# Designing an antibody Fv against the flagellar protein FlbD

The target, FlbD from Bacillota: MIYVTRLNGKVFALNCDLIETMEETPDTVITLTGGNKFVVSESIKVLIERIIEFRRNCQQFPMIEE

The starting Fv: VH: EVQLVESGGGLVQPGGSLRLSCAASGFSVYNYFMHWVRQAPGKGLEWVAEFLSYLDVAYYADSVKGRFTISADTSKNTAYLQMNSLRAEDTAVYYCARDEDNYVGGVIYMSMGYWGQGTLVTVSS VL: DIQMTQSPSSLSASVGDRVTITCRASQSVDNELAWYQQKPGKAPKLLIYSASNLQSGVPSRFSGSRSGTDFTLTISSLQPEDFATYYCQQSYSTQDTFGQGTKVEIK

The Fv begins against target strand residues Tyr3, Arg6, Gly9 to Ala13 and Phe38, with loop residues Met1, Asn8 and Asn15 and helix residues Arg50 and Glu53 alongside. Binder residues are marked VH or VL and numbered sequentially along each chain; unmarked residues are the target's.

Every structure and change in binding here is computed, not measured. Each step mutates the parent sequence, the best design so far.

## Step 1. If I introduce VH Tyr59Met, does predicted binding go down?

No, it holds steady, and the parent stays. This CDR-H2 tyrosine hydrogen-bonds to the backbone of Gly9 and Val11 and lies against Gly9 and Lys10. Methionine only grazes Gly9, though VL Ser91 gains a backbone bond to Lys10. The tyrosine's contacts appear dispensable.

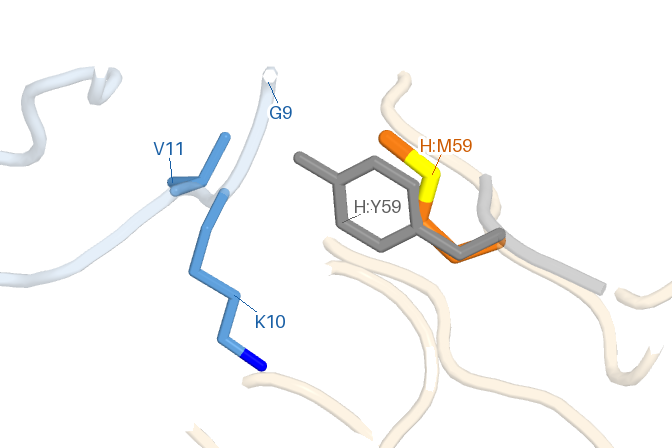
VH Tyr59Met beside Gly9, Lys10 and Val11, with the old side chain gray, the new one orange and target residues blue. The close-ups each come from a single predicted structure, whose polar contacts are dashed; some don't hold up in repeat predictions, and the text doesn't count them.

## Step 2. Is the modelled complex favoured or disfavoured by VH Leu55Gly with VL Thr94Asn?

Strongly disfavoured, so both are dropped. The CDR-H2 leucine rests on Val11 and Arg50, and the CDR-L3 threonine on Gly9 and Lys10. The variant has no reliable placement on the target. Lost hydrophobic packing is a plausible cause, but neither mutation is isolated.

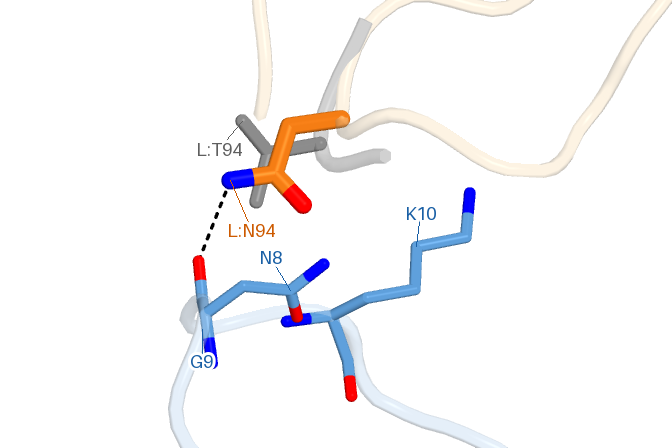
VL Thr94Asn near Asn8, Gly9 and Lys10.

## Step 3. What effect do VH Tyr54Trp and VL Tyr92Phe have on predicted binding?

A neutral one, and neither is kept. Tryptophan in CDR-H2 retains Tyr3, gives up the packing and hydrogen bond with Glu53, and takes over Arg50 from VH Leu55. Phenylalanine in CDR-L3 preserves the Arg6 packing and backbone bond to Asn8, suggesting that the hydroxyl matters little.

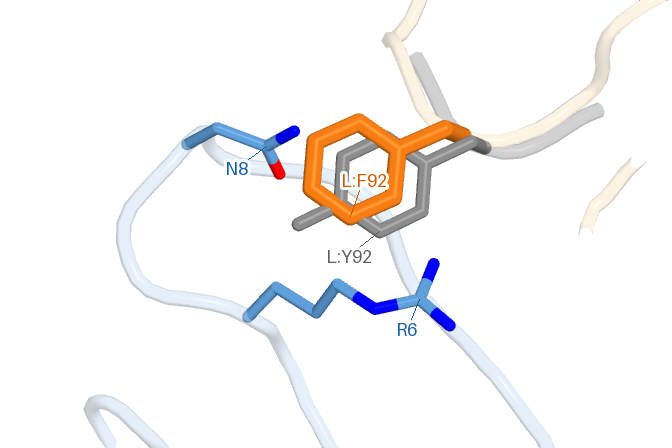
VL Tyr92Phe beside Arg6 and Asn8.

## Step 4. Does the VH Leu55Ile, VL Tyr92Asp variant show enhanced predicted affinity?

No, it is comparable, and the parent stands. Isoleucine keeps Val11 while exchanging Arg50 for Tyr3. Aspartate replaces ring packing on Arg6 with a salt bridge and a backbone bond. Arginine, with its flat, charged tip, may suit either partner.

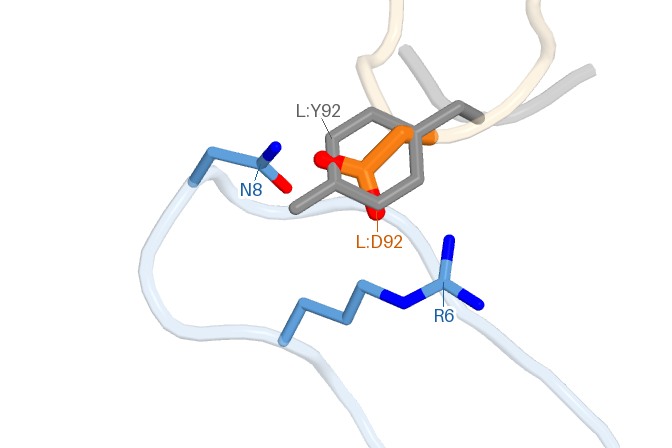
VL Tyr92Asp with Arg6 and Asn8.

## Step 5. How does VL Glu32Trp bind in the model, compared with the parent?

More tightly, and it becomes the parent sequence. In CDR-L1, a salt bridge to Arg6 gives way to packing on Arg6 and Phe12, while VH Ile108 loses Met1. The broad indole probably gains by covering nonpolar surface.

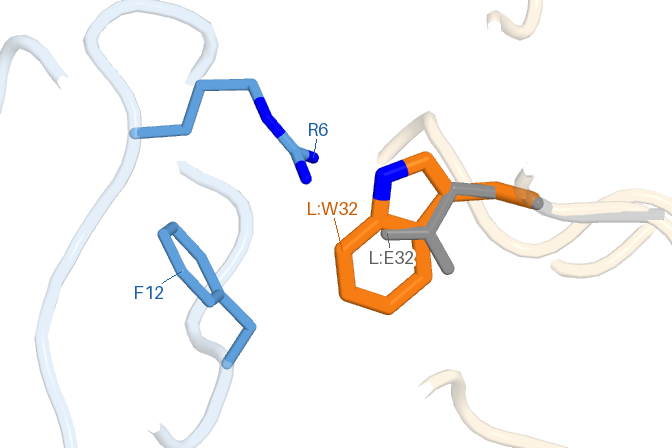
VL Glu32Trp beside Arg6 and Phe12.

## Step 6. If I introduce VH Leu55Asn and VH Tyr59Glu, does predicted binding go down?

Yes, it drops, and both are discarded. Asparagine loses Arg50 and scarcely reaches Val11, glutamate holds no lasting contact, and VH Tyr54 lets go of Glu53. Since methionine is tolerated at VH 59, the polar replacement of leucine is the likelier cause.

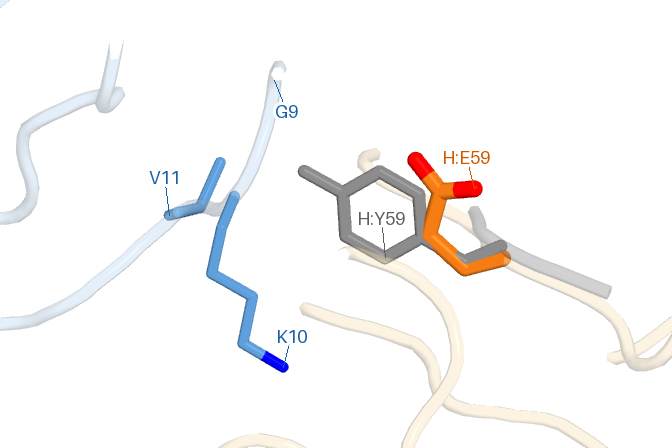
VH Tyr59Glu near Gly9, Lys10 and Val11.

## Step 7. Do VH Phe33Gln and VH Val107Leu favour or disfavour the modelled complex?

They strongly disfavour it, so the parent remains. The CDR-H1 phenylalanine covers Tyr3 and Val11, which glutamine merely brushes. Leucine in CDR-H3 keeps valine's contacts with Phe12 and Phe38. That points to the missing ring, although the pair cannot be separated.

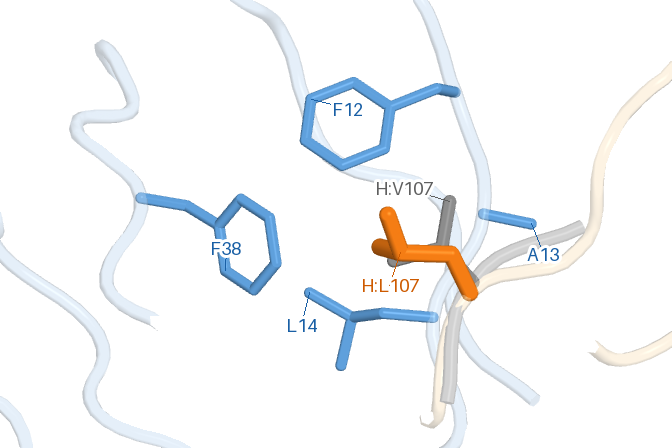
VH Val107Leu among Phe12, Ala13, Leu14 and Phe38.

## Step 8. What does VH Asp101Tyr do to predicted binding?

It improves binding and is carried forward. The CDR-H3 aspartate has no stable contact, whereas tyrosine packs against Met1 and Tyr3 and hydrogen-bonds to Tyr3. VH Leu55 also reaches Tyr3, and VH Ile108 gains Met1 and Leu14, though VH Val107 leaves Phe12. Fuller coverage of the target's N-terminus probably helps.

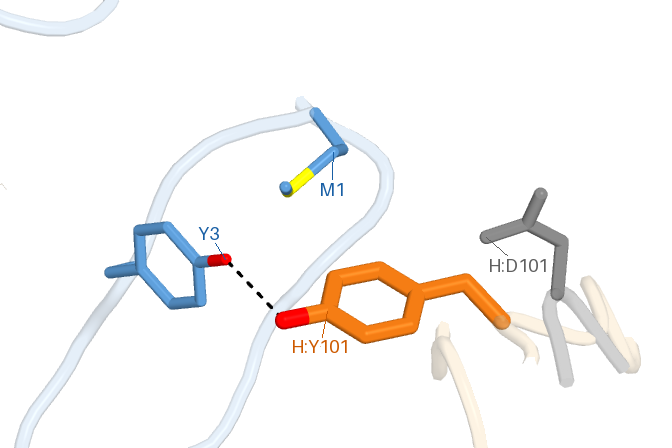
VH Asp101Tyr beside Met1 and Tyr3.

## Step 9. Is predicted affinity enhanced by VH Phe33Leu with VH Leu55Tyr?

No, it is greatly diminished, and neither is retained. Leucine at VH 33 loses Val11 and hardly meets Tyr3. Tyrosine at VH 55 keeps Tyr3 and Arg50 but also loses Val11. Shape seems to matter here as well as hydrophobicity.

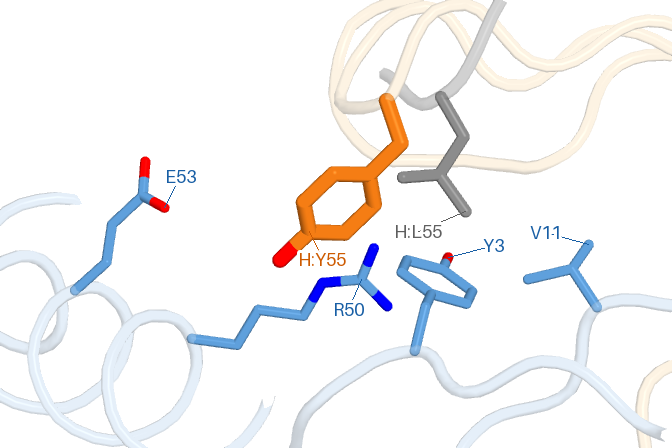
VH Leu55Tyr among Tyr3, Val11, Arg50 and Glu53.

## Step 10. How does the VH Tyr101Pro, VL Trp32Glu variant bind in the model?

Much as the parent does, so the parent stays. Proline gives up Met1 and Tyr3, and glutamate trades Phe12 for the Arg6 salt bridge. VH Met110 shifts from Phe12 onto Met1 and Tyr3, perhaps compensating. Still, the contacts do not fully explain why removing two previously helpful rings costs so little.

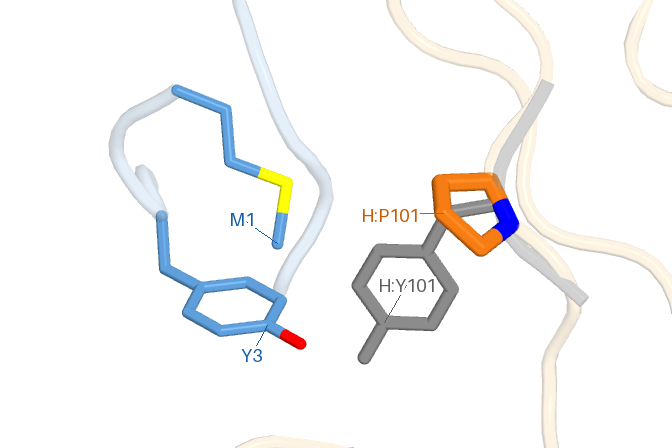
VH Tyr101Pro near Met1 and Tyr3.

## Step 11. If I introduce VH Tyr59Asn, does predicted binding go down?

No, it stays about level, and the mutation is not adopted. Asparagine maintains none of the tyrosine's contacts with Gly9, Lys10 and Val11. As with methionine, this position seems to contribute little.

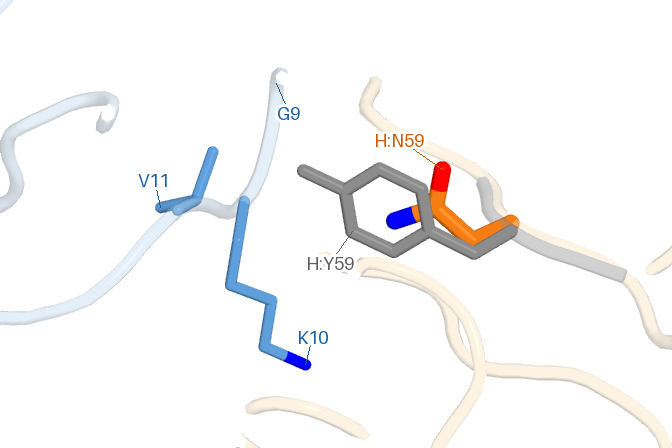
VH Tyr59Asn near Gly9, Lys10 and Val11.

## Step 12. Is the modelled complex favoured or disfavoured by VH Leu55Trp?

Disfavoured, so leucine stays. Tryptophan touches Tyr3 and Arg50 but misses Val11. VH Tyr54 also loses Glu53, and VH Asn31 its backbone bond to Tyr3. The large ring probably fits this space poorly.

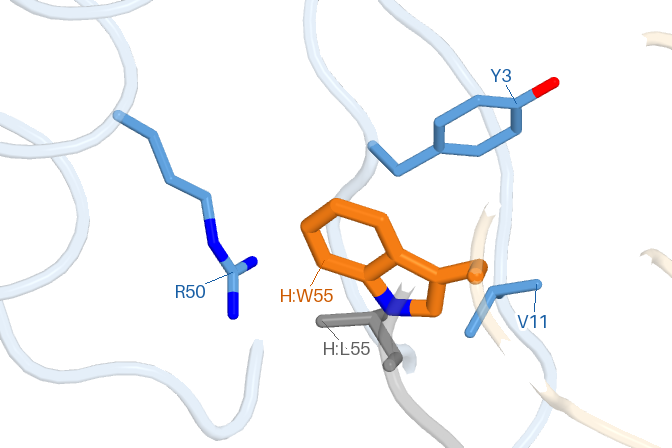
VH Leu55Trp beside Tyr3, Val11 and Arg50.

## Step 13. What is the effect of VH Leu55Asn alone on predicted binding?

Binding suffers, and the parent is unchanged. Leucine's packing on Tyr3, Val11 and Arg50 shrinks to a faint touch on Val11. Asparagine is similar in size but polar, so this spot appears to need a nonpolar side chain. This mutation could by itself account for step 6.

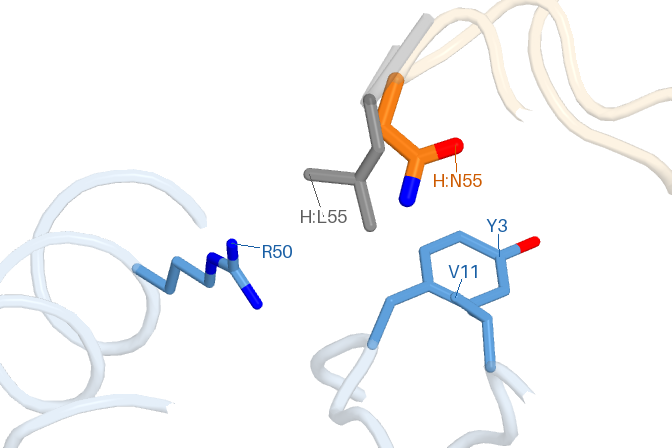
VH Leu55Asn near Tyr3, Val11 and Arg50.

## Step 14. Does the VH Val29Leu, VH Asn102His variant show enhanced predicted affinity?

Yes, and it becomes the parent sequence. Neither original residue holds a steady contact, nor does the new CDR-H1 leucine. Histidine in CDR-H3 packs on Glu65, while VH Asn31 gains Phe61, Pro62 and a bond to the Gln60 backbone. Engaging this C-terminal tail may outweigh some lost packing on Met1 and Asn15, but neither mutation can be credited alone.

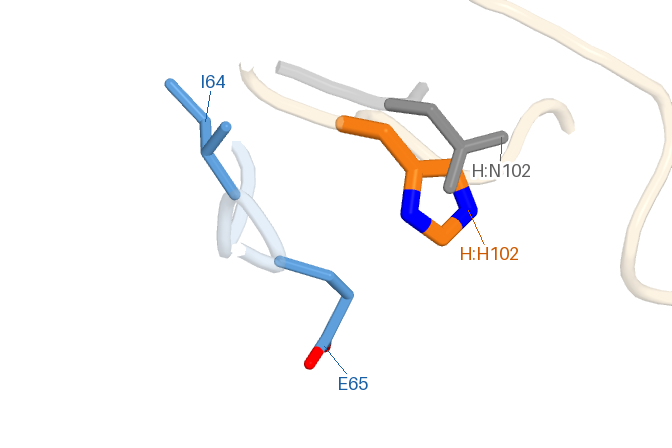
VH Asn102His beside Ile64 and Glu65.

## Step 15. How does the VH Ser53Leu, VH Tyr103Glu variant bind in the model?

More tightly than the parent, and both mutations are kept. VH 53, in CDR-H2, has no steady contact before or after. In CDR-H3, glutamate keeps the Asn15 packing and adds a hydrogen bond there, but surrenders tyrosine's contacts with Ile64, Glu65 and Glu66. VH Tyr101 regains Met1. These mixed changes leave the source of the gain unclear.

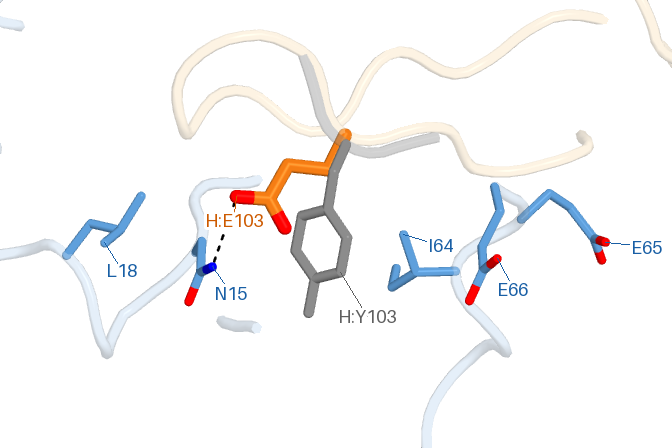
VH Tyr103Glu among Asn15, Leu18, Ile64, Glu65 and Glu66.

## Which design is best overall?

The design from step 15, predicted to bind far better than the start: VH: EVQLVESGGGLVQPGGSLRLSCAASGFSLYNYFMHWVRQAPGKGLEWVAEFLLYLDVAYYADSVKGRFTISADTSKNTAYLQMNSLRAEDTAVYYCARDEYHEVGGVIYMSMGYWGQGTLVTVSS VL: DIQMTQSPSSLSASVGDRVTITCRASQSVDNWLAWYQQKPGKAPKLLIYSASNLQSGVPSRFSGSRSGTDFTLTISSLQPEDFATYYCQQSYSTQDTFGQGTKVEIK

It carries VL Glu32Trp and VH Val29Leu, Ser53Leu, Asp101Tyr, Asn102His and Tyr103Glu, and its interface is modelled with confidence.

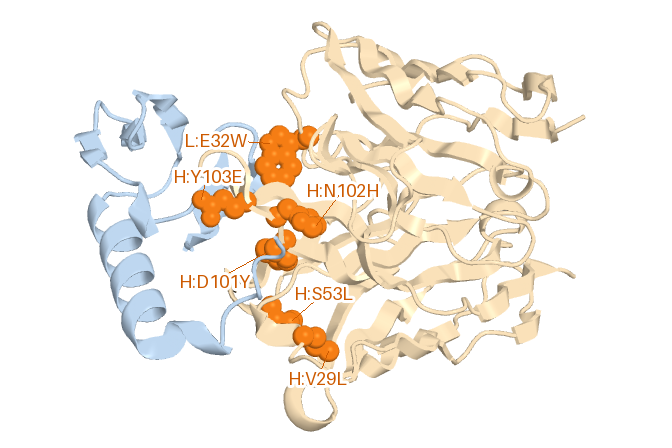
The final complex, with the target pale blue, the binder pale orange and side chains that differ from the start as orange spheres.

## What does this target want from a binder?

The predictions favour close nonpolar packing on Tyr3 and Val11, from phenylalanine at VH 33 and a branched aliphatic residue at VH 55. They also favour tryptophan at VL 32 against Phe12 and tyrosine at VH 101 against Met1 and Tyr3, though one combination manages without both. Contact with the tail, including VH His102 on Glu65, accompanies a further gain.

The salt bridges from VH Glu50 and VL Asp96 to Lys10 remain in the final model, as do backbone bonds from VH Gly106 to Asn15 and VH Ile108 to Ala13, but their importance is untested. VH 59 and VL 92 appear tolerant.

The predictions argue against polar or bulky aromatic residues at VH 55 and, from paired mutations only, against glycine there or removing the ring at VH 33.